Student: The target is a pentapeptide repeat-containing protein from Frankia: MNFREIRDGLKMRVPSIDENDLLETSALFRGEFDYRLALLVGEQSGVRGEGSVSRSVVRASLTGSAFSYLDVADTAIRDSDLSNASFEKITARRVEFQGCRMTGWRGVFEVASDVAFIDCRLDYSTLEFRRASGTVLFKECQLGETSIRGSLDGSFFAECDLSGVDFEASSAARCDLSTSRLSGARGLSSLRGARISHDQIFLAAETVLAECGIEVID

The starting binder is a nanobody: QVQLQESGGGLVMTGGSLRLSCAVSGRTASNYDMAWFRQAPGKEREFVSGMSYDGSSTYSADSVKDRFTISRDKTKNTVYLQMNSLKPEDTAVYYCAAGFPLPTEGGYLEDELDYWGQGTQVTVSS

A model of the two together, with the target as the first chain:
């Protein structure tokens, strides 16, 4: 029974975590690591690592850290500082980032299936989704000046600030932007199949016309 | 990154046995849930048997439930599929897979396994 309702009948799976069974563990993310069934806490700024985390909760500082790959499943990253961290190759299934500071974050997803970012600060980040893998939700996030590339099929941006976002989508079937702020967003012409609401038309139209080489005067 | 390589396939008579091996490298098998899938000619790939990362739970498709057993040797970092009482219907390419699937009544879903071997052919003759 592990679903988040996105809207009217549309839902995604949440991390499968038995939080009563987690062992509090001081996180060590330098080098190769594998964590399961853990509450991972600590300061791991500026490290380089790779590994897996499953059925766990993370409350850690990872500022400036780099991970050459991560296999993450059934894991919640909560109230963590990931600013300027680089997740260079992510396989993520049923993963939740909640209340995280992710300014300048770089995330390159090989797989993103049922991944949610909730109340996260992602300004100036870089996100790439290399293939259509499943549902991705951004809810109440700040994504100002973020670069977003790849497949946005089935992505949902609920009540987000997308001001100045640069979209370079390869596909965007069922991508929903209808409740988010698009001031100064670019690359809207790459979003074939996406949905906006009627009250976004003025901003969207001027941008799309400019991308087609049509000047809007006065 | 985890890499998987199957071996042990071949030709066997109806009623015979084979043991397939999946060598795991780059990571240890106990970091992942492990599974065997198979694909017969002209059919979709289907779940055969799976094992949780610690071996505490195993799952099998109904068609193989009393005949196939998944197991693991931690010392050799190898996962096995023991196949007994083989039938012509078991003829397929068998694949080892690894990931973090959620179990269902039908076992593991193919699209929740992230790492796959190249497969090994099993042929069961009459």
């Amino acid at each position: 029974m592990n679903f988040r309702e996105i809207r009217d009948g549309l839902k995604m799976r949440v991390p499968s975590i038995d939080e009563n069974d987690l062992l509090e563990t001081s996180a060590l993310f330098r080098g190769e690591f594998d964590y399961r069934l853990a509450l991972l806490v600590g300061e791991q700024s500026g490290v380089r690592g790779e590994g897996s985390v499953s059925r766990s909760v993370v409350r850690a500082s990872l500022t400036g850290s780099a991970f050459s790959y991560l296999d993450v499943a059934d894991t919640a990253i909560r109230d963590s500082d990931l600013s300027n961290a680089s997740f260079e190759k992510i396989t993520a299934r049923r993963v939740e980032f909640q209340g995280c500071r992710m300014t300048g974050w770089r995330g390159v997803f090989e797989v993103a299936s049922d991944v949610a970012f909730i109340d996260c600060r992602l300004d100036y980040s870089t996100l790439e989704f290399r293939r259509a893998s499943g549902t991705v939700l951004f809810k109440e996030c700040q994504l100002g000046e973020t670069s977003i590339r790849g497949s946005l099929d089935g992505s949902f941006f609920a009540e987000c600030d997308l001001s100045g976002v640069d979209f370079e989508a390869s596909s965007a079937a069922r991508c929903d932007l209808s409740t988010s702020r698009l001031s100064g967003a670019r690359g809207l012409s790459s979003l074939r199949g996406a949905r906006i609401s009627h009250d976004q038309i003025f901003l969207a139209a001027e941008t799309v016309l400019a991308e087609c080489g049509i000047e809007v005067i006065d | 990154q985890v890499q998987l390589q199957e071996s042990g396939g071949g030709l066997v008579m109806t009623g015979g046995s084979l043991r397939l091996s999946c060598a795991v490298s780059g990571r240890t098998a106990s970091n992942y849930d492990m599974a065997w899938f198979r694909q017969a000619p002209g059919k979709e790939r289907e779940f055969v048997s799976g094992m949780s990362y610690d071996g505490s739970s195993t799952y099998s498709a109904d068609s193989v439930k009393d005949r196939f057993t998944i197991s693991r040797d931690k010392t050799k970092n190898t996962v096995y599929l023991q196949m007994n009482s083989l039938k012509p219907e078991d003829t397929a390419v068998y694949y080892c897979a690894a990931g973090f699937p959620l179990p269902t009544e039908g076992g593991y879903l193919e699209d929740e396994l992230d790492y796959w071997g190249q497969g090994t052919q099993v042929t069961v003759s009459s």

Where do they meet?

Tutor: All structures and binding effects here are inferred by computation, not observed. Numbering runs sequentially along each chain, without an antibody scheme. The site lies mostly on the target's strands. Binder CDR1 meets acidic Glu32, Asp34 and Asp71, CDR2 sits at Arg36, and CDR3 reaches Arg13, Arg93 and Arg94.

Student: Binder Asp114, in CDR3, rests against target Thr91 and forms a salt bridge with Arg93. How does Asp114→Trp affect affinity?

Tutor: There is no discernible predicted effect, so Asp stays. Trp lies against target Asp71, Val72, Ala73, Thr91 and Arg93, and CDR1 gains contacts. These may offset the lost bridge.

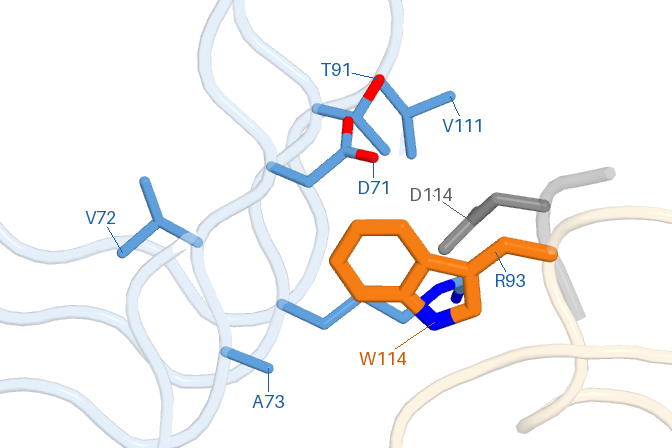
Asp114→Trp near target Asp71, Thr91 and Arg93, with the old side chain gray, the new one orange and target residues blue. Here and below, any dashes link polar atoms that lie close in one sampled model; a bond that most other predictions lack is treated as absent in the text.

Student: How does Asp114→Lys, replacing that same bridge, fare against the running best?

Tutor: It is predicted to fare far worse, with no reliable pose. Unlike Trp, Lys brings a positive charge that probably repels target Arg93.

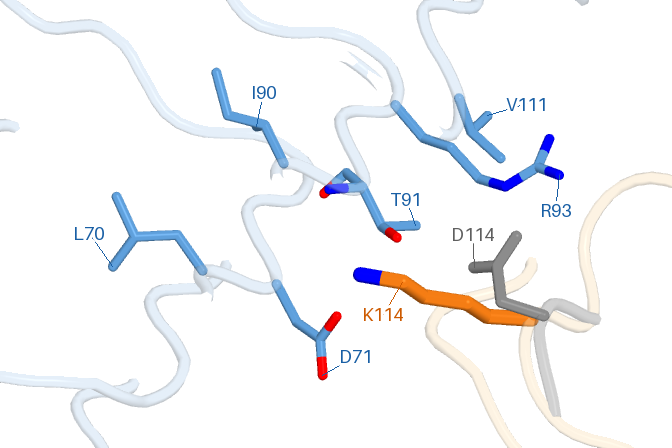
Asp114→Lys overlaid on the earlier pose, near target Thr91 and Arg93.

Student: Binder Asn31 in CDR1 hydrogen-bonds to target Asp34, while Glu112 in CDR3 pairs with target Arg13 and Arg94. Is Asn31→Tyr/Glu112→Asp an improvement?

Tutor: No, it's a large predicted step backward, without a convincing placement. Tyr may be too bulky or Asp too short, but their effects can't be separated.

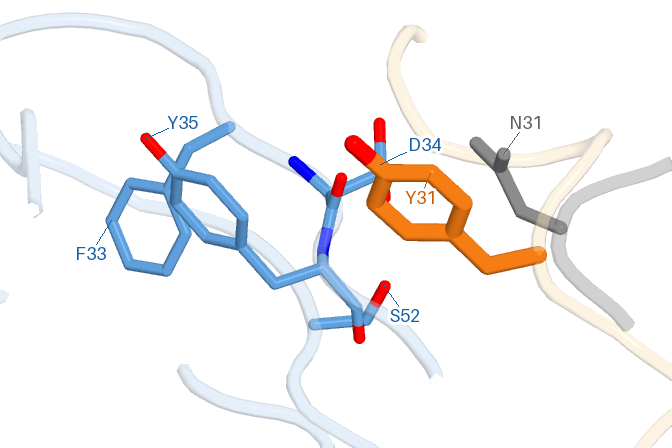
Asn31→Tyr overlaid on the earlier pose, near target Asp34 and Ser52.

Student: Binder Pro101, in CDR3, only grazes target Arg55 and Arg94. Does Pro101→Trp improve or spoil binding?

Tutor: It is expected to spoil it badly, and the pose becomes uncertain. Such slight contacts don't explain this; proline may shape the loop.

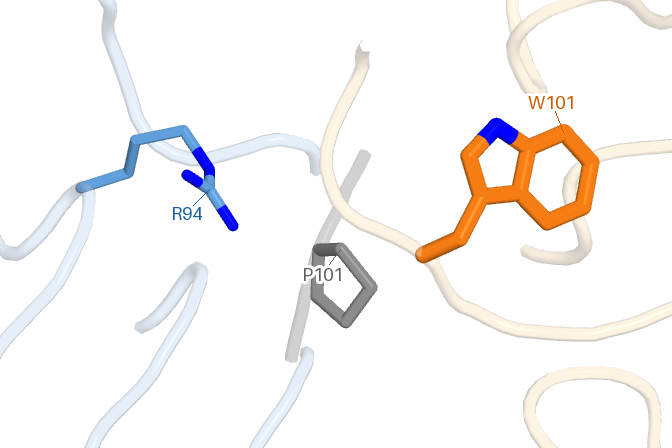
Pro101→Trp near target Arg94.

Student: Binder Tyr32, in CDR1, hydrogen-bonds to target Asp71. Would Tyr32→Lys be preferred over the running best?

Tutor: Yes, it is predicted to bind better and is carried forward. Lys forms a salt bridge with target Asp71 and a hydrogen bond with Ser52, so matching charge probably helps. Binder Thr28 also settles against the target, while binder Arg27 loses some contacts.

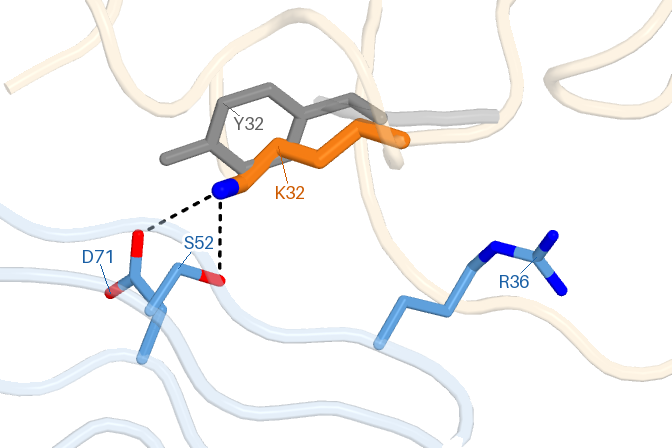
Tyr32→Lys near target Ser52 and Asp71.

Student: Binder Leu102, in CDR3, leans on target Met1 and Arg94. What does Leu102→Gln do to affinity?

Tutor: Predicted affinity increases, and Gln is kept. It preserves both contacts and hydrogen-bonds to target Arg13. An amide likely suits these polar surroundings better than a hydrocarbon.

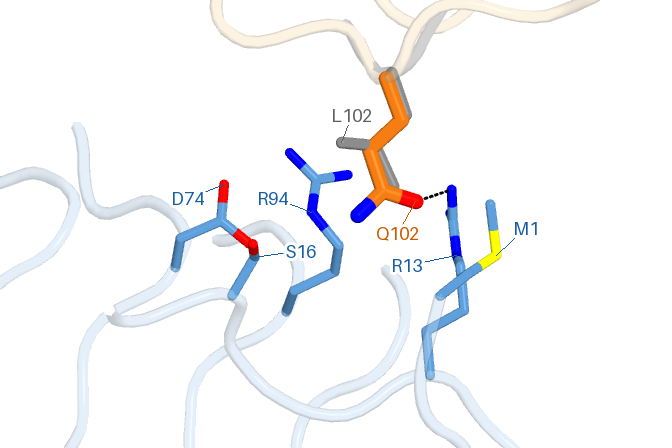
Leu102→Gln near target Met1, Arg13 and Arg94.

Student: Binder Thr28 in CDR1 touches target Gly51, Ser52 and Tyr69, and Tyr53 in CDR2 hydrogen-bonds to target Arg36. How does Thr28→Asp/Tyr53→Asp fare?

Tutor: It fares better in the predictions and becomes the running best. Asp28 hydrogen-bonds to target Ser52 and Tyr69, despite the like charge of nearby Asp71. Asp53 forms salt bridges with target Arg36 and Arg55. Binder Asp54 now pairs with Arg36 too, and binder Gln1 hydrogen-bonds to target Lys89. Either mutation, or both, could supply the gain.

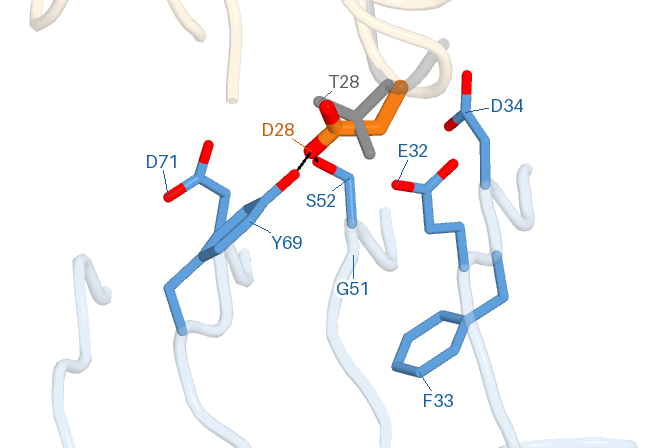
Thr28→Asp near target Ser52, Tyr69 and Asp71.

Student: Binder Arg27 in CDR1 has a salt bridge to target Glu32, as binder Asp114 does to target Arg93. Is Arg27→Lys/Asp114→Phe an improvement?

Tutor: No, predicted binding is far worse, with no trustworthy pose. Another aromatic residue is tolerated at 114 in the starting design, which casts suspicion on the shorter Lys27 without isolating it.

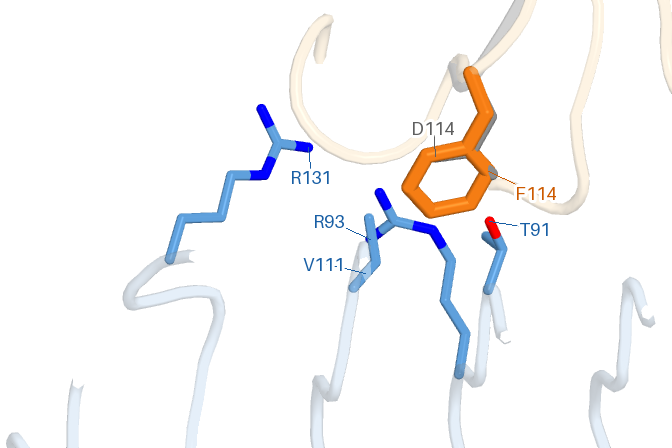
Asp114→Phe overlaid on the earlier pose, near target Thr91 and Arg93.

Student: Does Arg27→Gln alone, at that contact with target Glu32, improve or spoil binding?

Tutor: It is predicted to spoil it severely, leaving the binder's placement unclear. Neutral Gln cannot form the salt bridge, a likely cause.

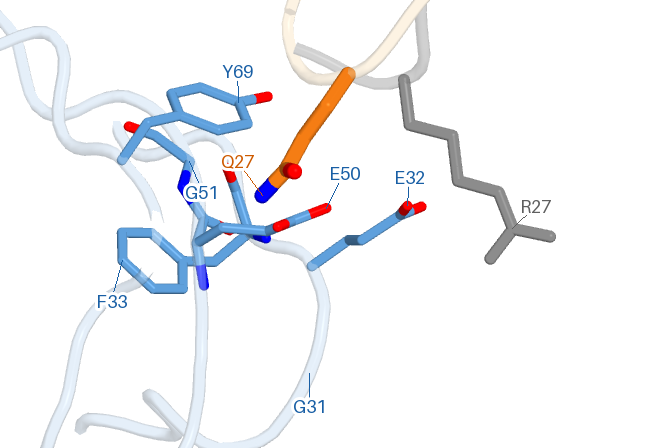
Arg27→Gln overlaid on the earlier pose, near target Glu32 and Tyr69.

Student: In CDR3, binder Pro101 skims target Arg94, and binder Asp111 makes a backbone hydrogen bond to target Arg93. Would Pro101→Arg/Asp111→Tyr be preferred?

Tutor: No, the running best is expected to bind far better, and the variant has no dependable pose. Adding positive charge and removing an acid near target arginines could hurt, as could losing the proline.

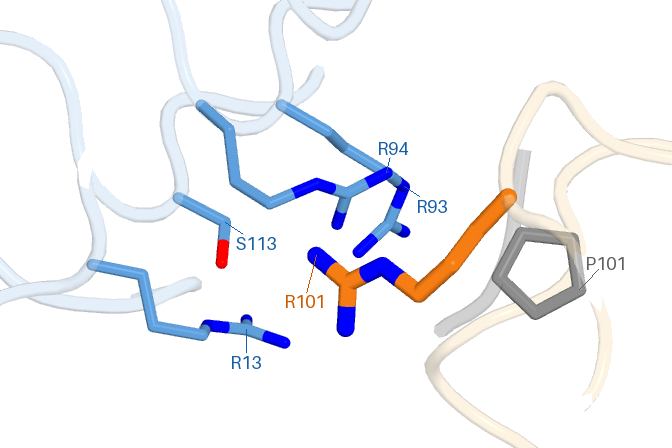
Pro101→Arg overlaid on the earlier pose, near target Arg13, Arg93 and Arg94.

Student: Binder Asn31 hydrogen-bonds to target Asp34 and touches Arg36; binder Asp114 still pairs with target Arg93. Evaluate Asn31→Ile/Asp114→Leu.

Tutor: Computed affinity decreases sharply, and no clear pose emerges. Both replacements are nonpolar, so lost polar bonds may be responsible, though neither mutation can be singled out.

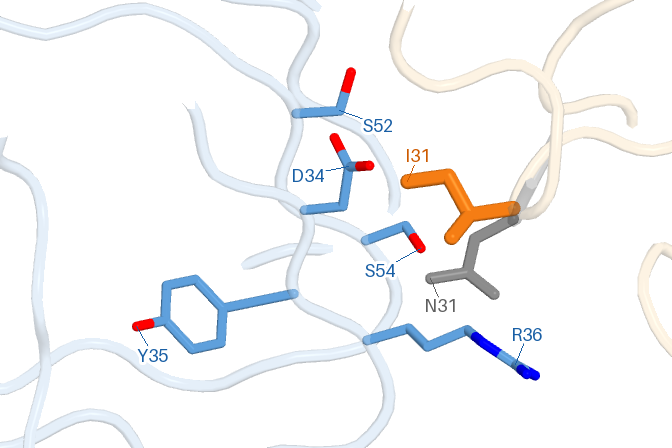
Asn31→Ile near target Asp34 and Arg36.

Student: Binder Asp28 hydrogen-bonds to target Ser52 and Tyr69. How does Asp28→Leu fare?

Tutor: It fares worse in the predictions. Leu merely brushes target Asp34, and binder Gln1 loses its hydrogen bonds to target Tyr69 and Lys89. This spot seems to favor a side chain that can hold the hydroxyl groups.

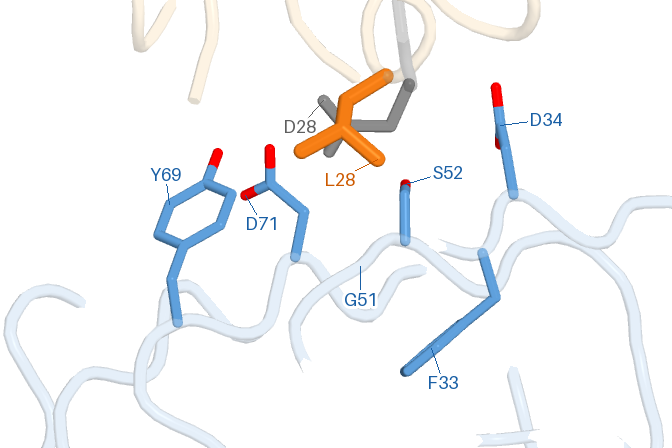
Asp28→Leu near target Asp34, Ser52 and Tyr69.

Student: Binder Asp53 pairs with target Arg36 and Arg55, and binder Gln102 contacts target Met1, Arg13 and Arg94. Is Asp53→Arg/Gln102→Ser an improvement?

Tutor: No, it's a large predicted step backward. Arg53 hydrogen-bonds to target Ser54 but sits near positive Arg55, while Ser102 keeps only the Arg94 contact. Binder Asp54 also loses its salt bridge. Repulsion and shorter reach may both contribute.

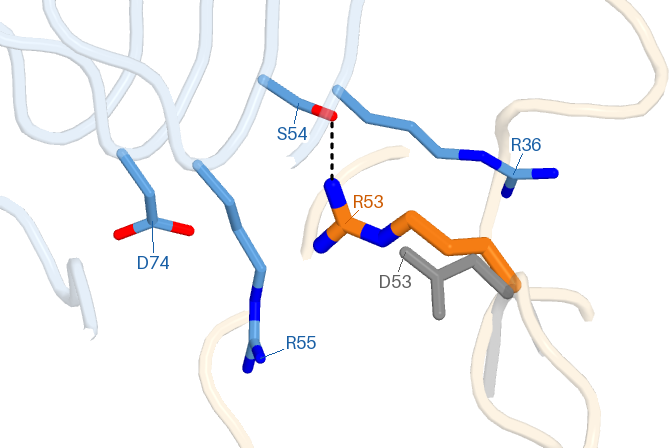
Asp53→Arg near target Arg36, Ser54 and Arg55.

Student: Binder Lys32 pairs with target Asp71, and Asp54 in CDR2 with target Arg36. Does Lys32→Gly/Asp54→Asn improve or spoil binding?

Tutor: It greatly spoils modelled binding, with no credible pose. Each mutation removes a charged partner, and Gly may also loosen CDR1; their shares are unknown.

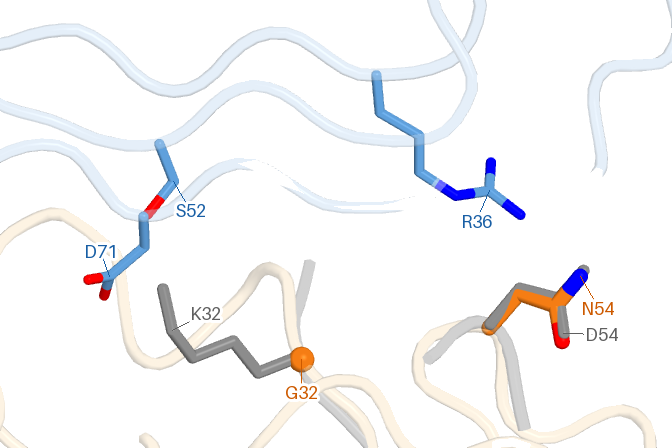
Lys32→Gly/Asp54→Asn overlaid on the earlier pose, near target Arg36, Ser52 and Asp71.

Student: Binder Gln102 hydrogen-bonds to target Arg13 and lies against Met1 and Arg94. Would Gln102→Gly be preferred?

Tutor: No, the running best is predicted to bind far better, and the variant can't be placed reliably. Gly probably forfeits the packing that both Leu and Gln provide.

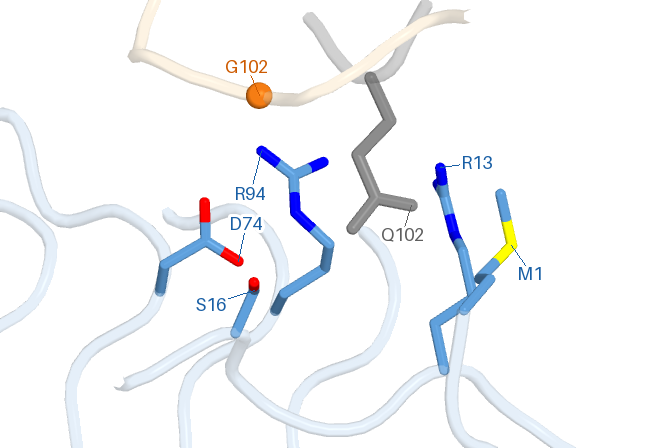
Gln102→Gly overlaid on the earlier pose, near target Met1, Arg13 and Arg94.

Student: Returning to binder Arg27 and its bridge to target Glu32, how does Arg27→Ile affect affinity?

Tutor: Predicted affinity falls steeply. Ile finds no lasting contact, the binder shifts, and its Gln1 lets go of target Tyr69 and Lys89. This suggests that Arg anchors this edge of the interface.

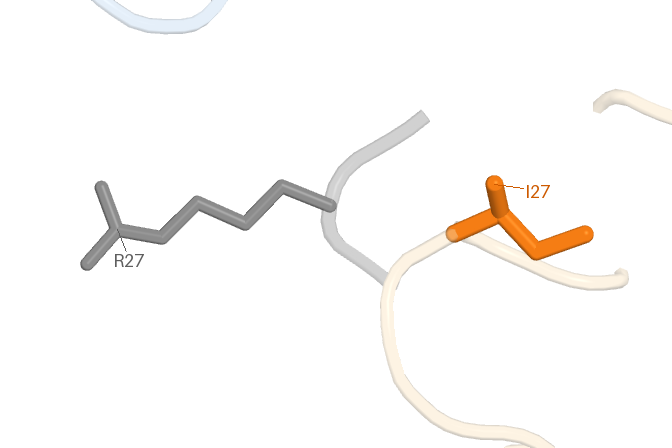
Arg27→Ile, with the old binder overlaid on the new pose and no target residue near enough to draw.

Student: How does Asp28→Asn fare, where the binder hydrogen-bonds to target Ser52 and Tyr69?

Tutor: It is predicted to fare worse, so Asp stays. Asn only grazes target Asp34, Gly51, Ser52 and Tyr69, and binder Gln1 loses its bond to target Lys89. With size nearly unchanged, the carboxylate may simply be the better hydrogen-bond acceptor.

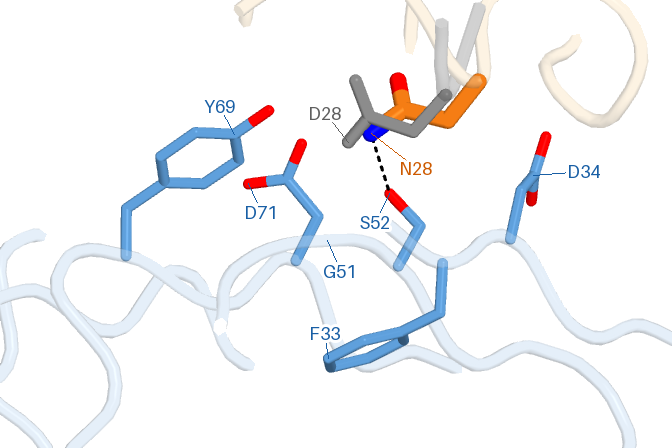
Asp28→Asn near target Asp34, Ser52 and Tyr69.

Student: Which design is best overall?

Tutor: Thr28→Asp/Tyr32→Lys/Tyr53→Asp/Leu102→Gln, which has a confidently modelled interface and is predicted to bind far better than the start: QVQLQESGGGLVMTGGSLRLSCAVSGRDASNKDMAWFRQAPGKEREFVSGMSDDGSSTYSADSVKDRFTISRDKTKNTVYLQMNSLKPEDTAVYYCAAGFPQPTEGGYLEDELDYWGQGTQVTVSS

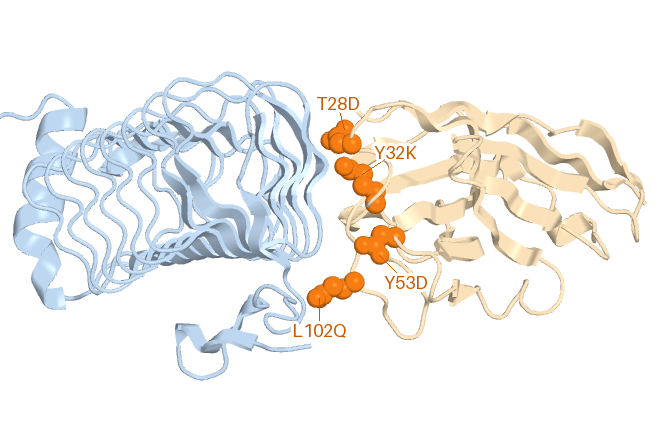
The final complex, with the target pale blue, the binder pale orange and the mutated side chains as orange spheres.

Student: What does this target want from a binder?

Tutor: The predictions favor charges matched patch by patch. In CDR1, that means Arg27 for target Glu32 and Lys32 for target Asp71, with Asp28 accepting hydrogen bonds from target Ser52 and Tyr69. In CDR2, they favor acidic Asp53 and Asp54 by the target's Arg36 and Arg55 patch, though that evidence comes from paired mutations. In CDR3, they favor Gln102, long enough to pack and able to bond to target Arg13.

Binder Gln1, Asn31, Phe100, Asp111, Glu112 and Tyr115 also carry contacts, but their individual needs aren't isolated. Position 114 accepts Asp or, in the starting design, Trp. The predictions disfavor positive side chains beside the target's arginines, neutral replacements for Arg27 or Asp28, Trp in place of Pro101, and stripping the side chain from position 102.